# Substitutions in an antibody Fv against a HIT domain protein

The target is a HIT domain-containing protein from the Parcubacteria group, and the sequence shown may be one domain of it. The site is a helix with neighbouring loops, where two phenylalanines lie among charged side chains.

Target sequence: MSCIFCKIVKKEIPSDVVYEDEEILGFKDVNPEAPVHLLFVPKKHIEWTDKLSEKDLFFLAKLLSIAKKVAIEKNIFKACKFIFNVGNTGDILHIHLHLLGGWKEKIPRHNI

Starting Fv: VH: QVQLQESGPGLVKPSETLSLTCTVSGFSSSFHFRHWVRQAPGKGLEWLGVILDPDIKSYNTPFTSRLTISVDTSKNQFSLKLSSVTAADTAVYYCARATLDDDVHWGQGTLVTVSS VL: EIVLTQSPDFQSVTPKEKVTITCRASQSVSKDLHWYQQKPDQSPKLLIKHASTLESGIPSRFSGSGSGTDFTLTINSLEAEDAATYYCQQEFKFPWTFGQGTKLEIK

All structures and outcomes here are model predictions, untested by experiment. Binder residues are marked HC (heavy chain) or LC (light chain), unmarked residues are the target's, and numbering is sequential along each chain. Each trial modifies the template, the best design so far, and is compared with it.

## Trial 1: LC F94R

LC F94 in CDR-L3 rests against E54, K55 and F58, and its backbone hydrogen-bonds to E54. With arginine, predicted binding is reduced. The variant cannot be placed reliably, but a charged group is probably a poor neighbour for the F58 ring.

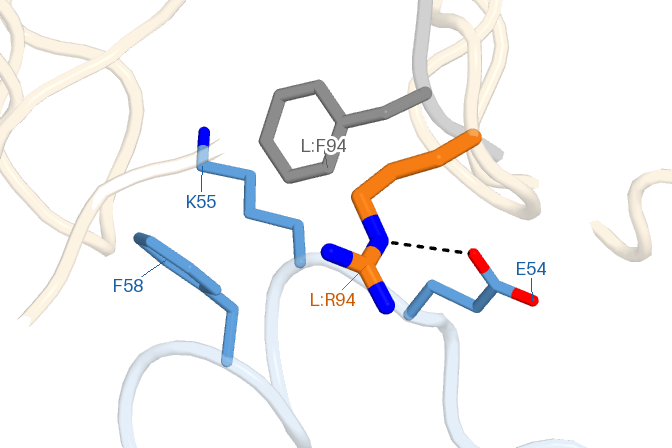
LC F94R beside target E54, K55 and F58, with the old side chain gray, the new one orange and target residues blue. Here and below, any dashes link polar atoms that lie close in one sampled model; the text follows the consensus of the predictions, so the two can differ.

## Trial 2: HC F31G

HC F31 in CDR-H1 touches D21, E23, I24, F59 and K62. The glycine variant scores far above the template and replaces it. Glycine only grazes D21, E23 and K62, while HC S28 now reaches E22 and HC H32 meets E22 and E23. Removing a bulky ring from this largely charged patch may let the loop settle better.

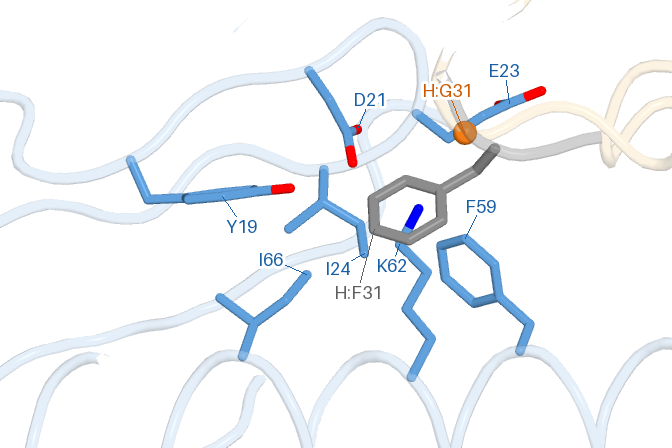
HC F31G near target D21, E23, I24, F59 and K62.

## Trial 3: HC I56W

HC I56 in CDR-H2 lies on the helix at F58, A61 and K62. Tryptophan is predicted to be strongly deleterious. No dependable binding geometry emerges; the indole may be too large for this space.

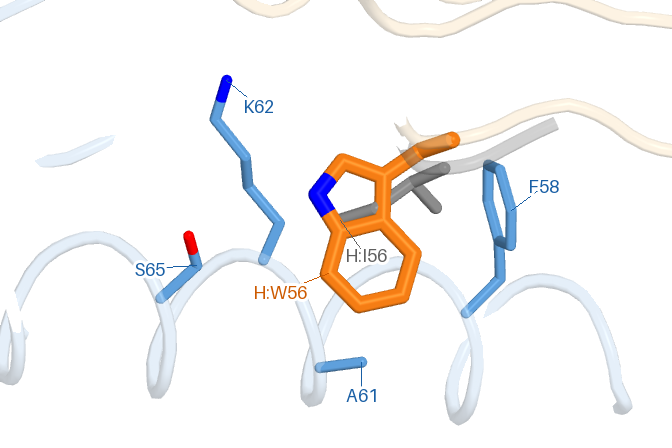
HC I56W facing target F58, A61, K62 and S65.

## Trial 4: HC S28P + HC G31H

In CDR-H1, HC S28 contacts E22 and HC G31 skims D21, E23 and K62. The pair scores below the template. Proline makes no lasting contact, while histidine hydrogen-bonds to D21 and touches K62. HC F33 and HC L52 gain F59, but the HC D101 salt bridge to K44 disappears. Renewed bulk at HC 31 could be responsible, though the proline cannot be excluded.

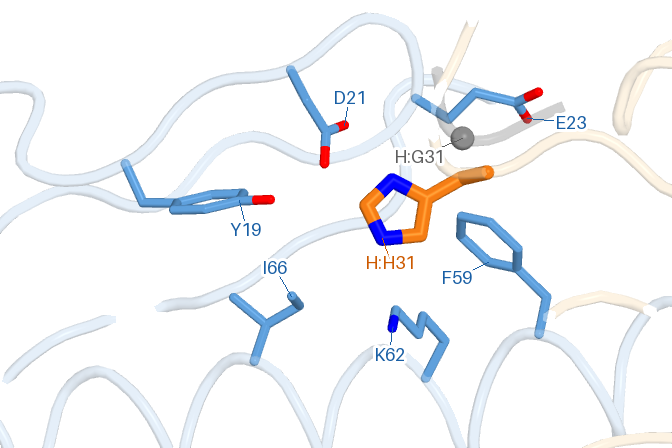
HC G31H near target D21, E23, F59 and K62.

## Trial 5: LC F94R

This substitution recurs on the template carrying HC G31, where LC F94 still contacts E54, K55 and F58. Predicted binding is again reduced. Arginine keeps the backbone hydrogen bond and adds a salt bridge to E54, but loses the ring's packing, and the HC L100 backbone releases K55. The charge pair apparently cannot replace nonpolar contact.

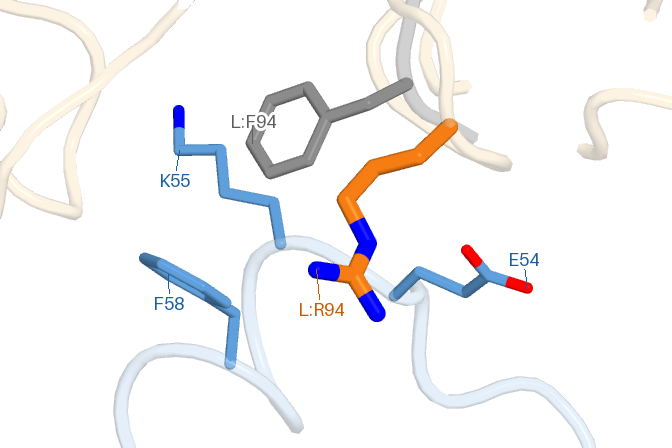
LC F94R beside target E54, K55 and F58.

## Trial 6: HC L100G

HC L100 in CDR-H3 nestles against K44, I46 and F59, with its backbone hydrogen-bonded to E23 and K55. Glycine scores far below the template. The resulting complex is too uncertain to read. Losing the side chain likely removes a hydrophobic anchor and loosens the loop.

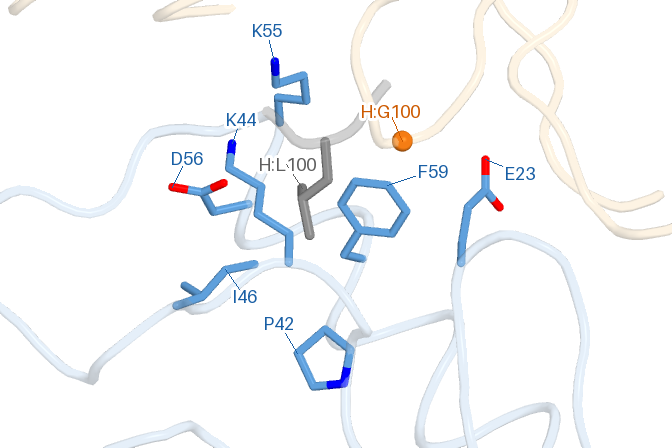
HC L100G among target E23, K44, I46, K55 and F59.

## Trial 7: HC F27Y

HC F27 in CDR-H1 has no consistent contact with the target. With tyrosine, predicted binding is essentially unchanged, and the template stays. The new ring is equally unengaged, which probably explains its indifference to a hydroxyl.

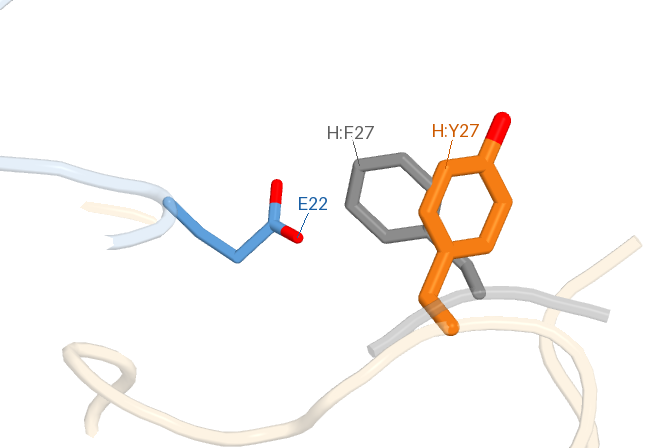
HC F27Y with target E22.

## Trial 8: HC D53W

HC D53 in CDR-H2 lies against K62 and forms a salt bridge with it. The substitution is predicted to be deleterious. Tryptophan still touches K62 but cannot pair with its charge. That loss, or the added bulk, seems to outweigh contacts gained elsewhere with E22, F58 and F59.

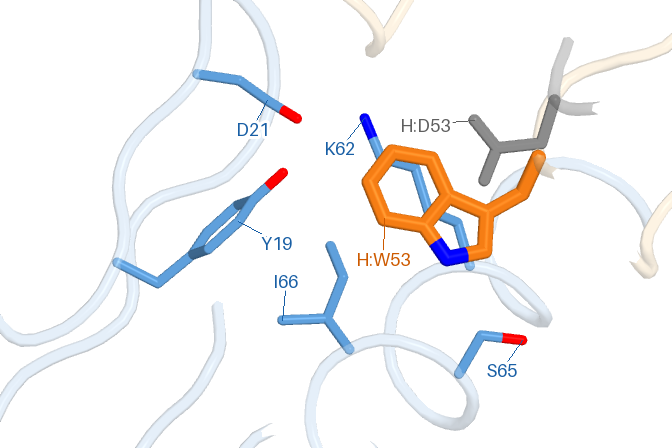
HC D53W near target D21, K62, S65 and I66.

## Trial 9: HC H32P

HC H32 in CDR-H1 leans on E22 and E23. Proline scores about level with the template and is not kept. It contacts E23 and F59, and CDR-H2 gains packing on F58 and F59, while the HC L100 backbone bond to E23 is among the losses. These changes may roughly cancel.

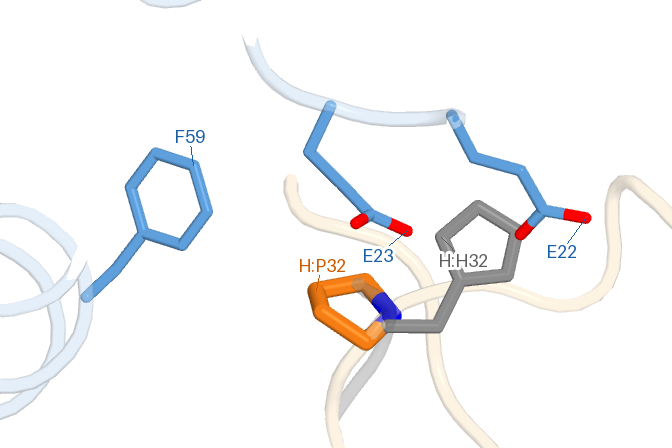
HC H32P beside target E22, E23 and F59.

## Trial 10: HC L100Y

HC L100 offers K44, I46 and F59 a purely nonpolar side chain. Tyrosine improves predicted binding and enters the template. It preserves those contacts and the backbone bonds, and extends to touch and hydrogen-bond with D56. In CDR-H1, the HC G31 backbone now bonds to K62, and HC H32 to E22. Tyrosine plausibly suits a hydrophobic recess with a carboxylate at its edge.

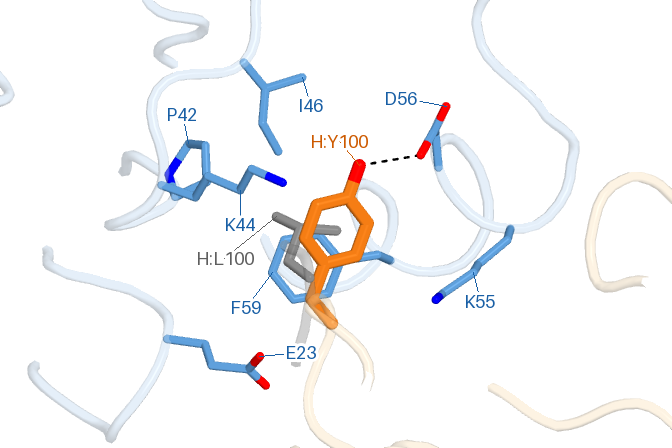
HC L100Y among target K44, I46, K55, D56 and F59.

## Trial 11: LC D32N + LC E91D

LC D32 in CDR-L1 only brushes S53, while LC E91 in CDR-L3 forms a salt bridge with K55. Together the substitutions are predicted to be beneficial, and both are carried forward. Asparagine lightly touches S53 and K55, and the shorter aspartate retains the salt bridge. The contacts change too little to explain the gain, and neither substitution can be credited alone.

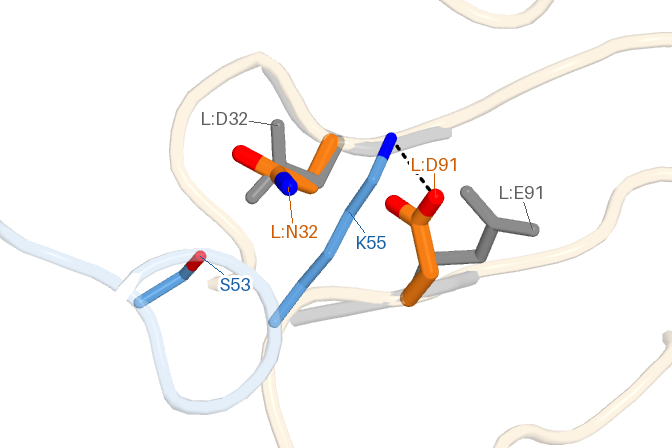
LC D32N + LC E91D near target S53 and K55.

## Trial 12: HC Y100F

HC Y100 sits against K44, I46, D56 and F59 and hydrogen-bonds to D56. Phenylalanine sharply reduces predicted binding. The packing and backbone bonds at this position survive, but the D56 hydrogen bond is gone, as is the HC G31 bond to K62. Since only the hydroxyl is removed, its bond to D56 likely accounts for much of tyrosine's advantage.

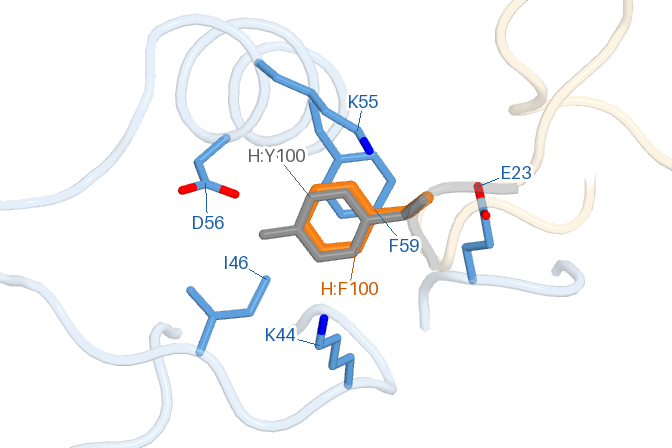
HC Y100F among target K44, I46, K55, D56 and F59.

## Trial 13: HC F33Y + LC F92K

HC F33 in CDR-H1 covers K55, F58 and F59. LC F92 in CDR-L3 touches S53 and shares a backbone-to-backbone hydrogen bond with E54. The combination scores far below the template. Those contacts persist, with new hydrogen bonds from tyrosine to the K55 backbone and from lysine to the K51 backbone, but HC G31 loses its bond to K62. Burying the polar groups may cost more than their bonds return, although the substitutions' effects cannot be separated.

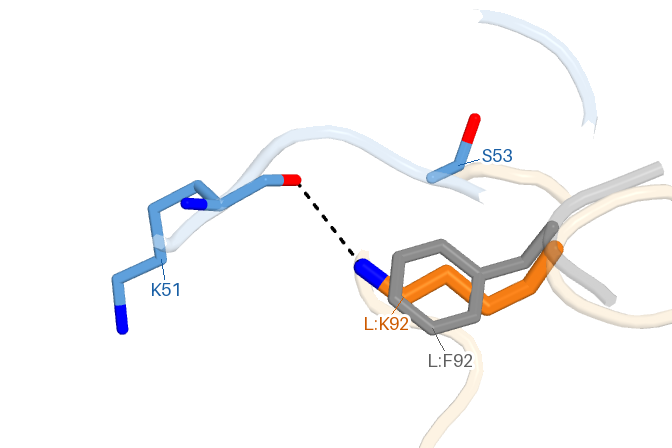
LC F92K beside target K51 and S53.

## Trial 14: LC F94Y

In this template, LC F94 lies against E54 and F58. Adding a hydroxyl is predicted to be deleterious. Tyrosine keeps the same contacts, yet HC V50 and HC L52 lose F58, and LC W96 loses K55. Its longer, polar tip may disturb the packing where both chains meet the helix.

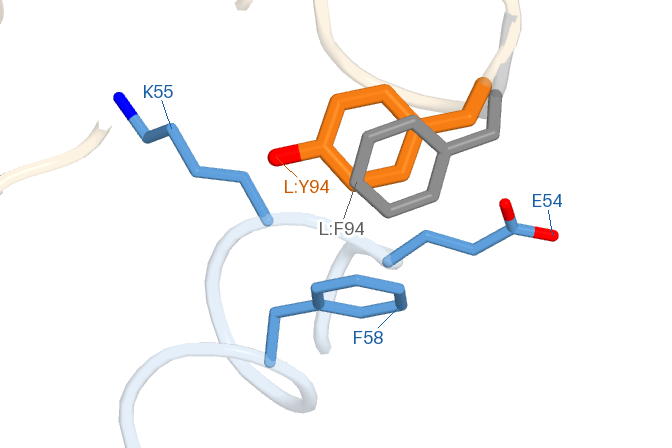
LC F94Y beside target E54, K55 and F58.

## Trial 15: LC F94M

Here a flexible side chain replaces the LC F94 ring that meets E54 and F58. The change is predicted to be neutral, and the template keeps phenylalanine. Methionine retains the F58 contact and the backbone bond to E54. Set beside arginine and tyrosine, this suggests that nonpolar character matters more here than aromaticity.

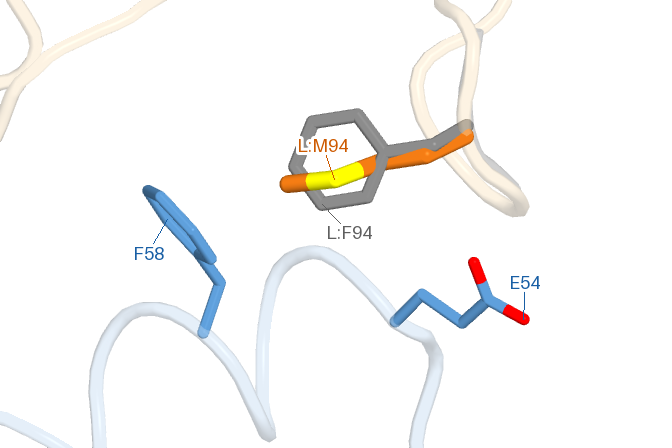
LC F94M beside target E54 and F58.

## Trial 16: LC F92V

LC F92 rests on S53 and pairs its backbone with that of E54. Valine scores below the template. The S53 contact vanishes, the backbone bond moves to K55, and LC F94 stops packing against E54. A short, branched side chain may shift how CDR-L3 sits on the helix.

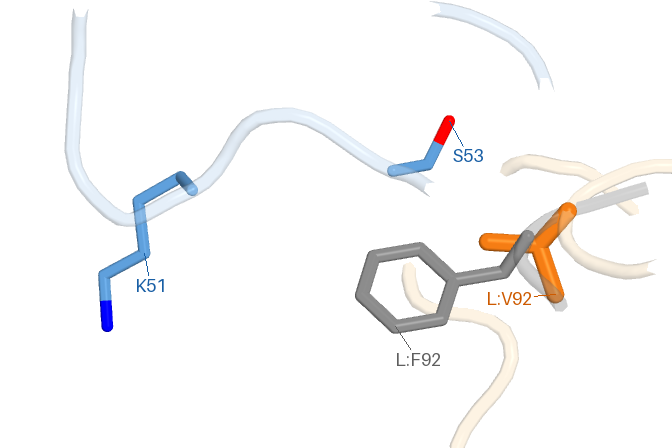
LC F92V beside target K51 and S53.

## Trial 17: HC L52F + HC K57L

In CDR-H2, HC L52 contacts F58 and K62, while HC K57 scarcely reaches F58. Predicted binding is greatly reduced. Phenylalanine adds F59, leucine remains marginal, and the HC G31 bond to K62 is lost. The larger ring might displace CDR-H1, but the contacts do not clearly explain so large a drop, and either substitution could contribute.

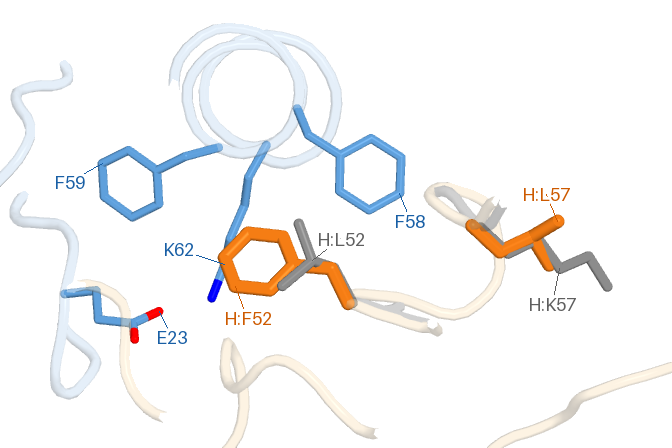
HC L52F + HC K57L near target E23, F58, F59 and K62.

## Final design: HC F31G + HC L100Y + LC D32N + LC E91D

The best design is the template from trial 11. It scores far above the starting Fv, and its interface is predicted with moderate confidence.

Final Fv: VH: QVQLQESGPGLVKPSETLSLTCTVSGFSSSGHFRHWVRQAPGKGLEWLGVILDPDIKSYNTPFTSRLTISVDTSKNQFSLKLSSVTAADTAVYYCARATYDDDVHWGQGTLVTVSS VL: EIVLTQSPDFQSVTPKEKVTITCRASQSVSKNLHWYQQKPDQSPKLLIKHASTLESGIPSRFSGSGSGTDFTLTINSLEAEDAATYYCQQDFKFPWTFGQGTKLEIK

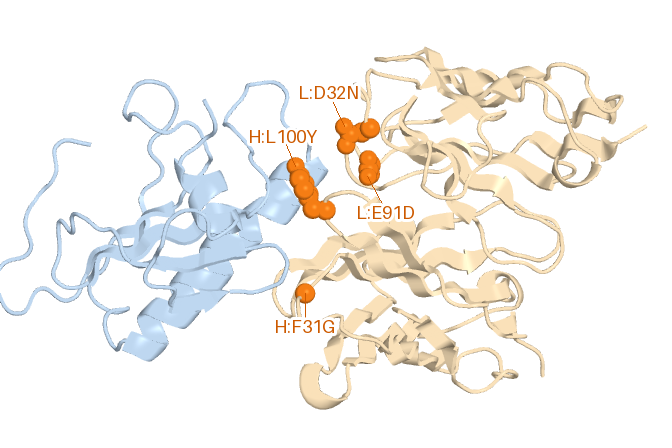
The final complex, with the target pale blue, the binder pale orange and side chains that differ from the start as orange spheres.

## What this target wants from a binder

The predictions favor tyrosine at HC 100, with its ring against K44, I46 and F59 and its hydroxyl bonded to D56. They also favor nonpolar cover for F58 and F59, supplied by HC F33, HC V50, HC L52, HC I56 and either phenylalanine or methionine at LC 94. Around this core, acidic side chains meet the target's lysines: HC D101 pairs with K44, and HC D102 and LC D91 with K55, the latter favored in combination with LC N32. Glycine is preferred at HC 31, where the backbone can bond to K62, and phenylalanine at LC 92, over S53.

The predictions argue against bulk at HC 31, tryptophan at HC 53 or HC 56, a polar or charged tip at LC 94, valine at LC 92, and glycine or phenylalanine at HC 100. The pairs HC F33Y + LC F92K and HC L52F + HC K57L are also disfavored despite adding contacts, so a new contact is best judged together with what it disturbs elsewhere.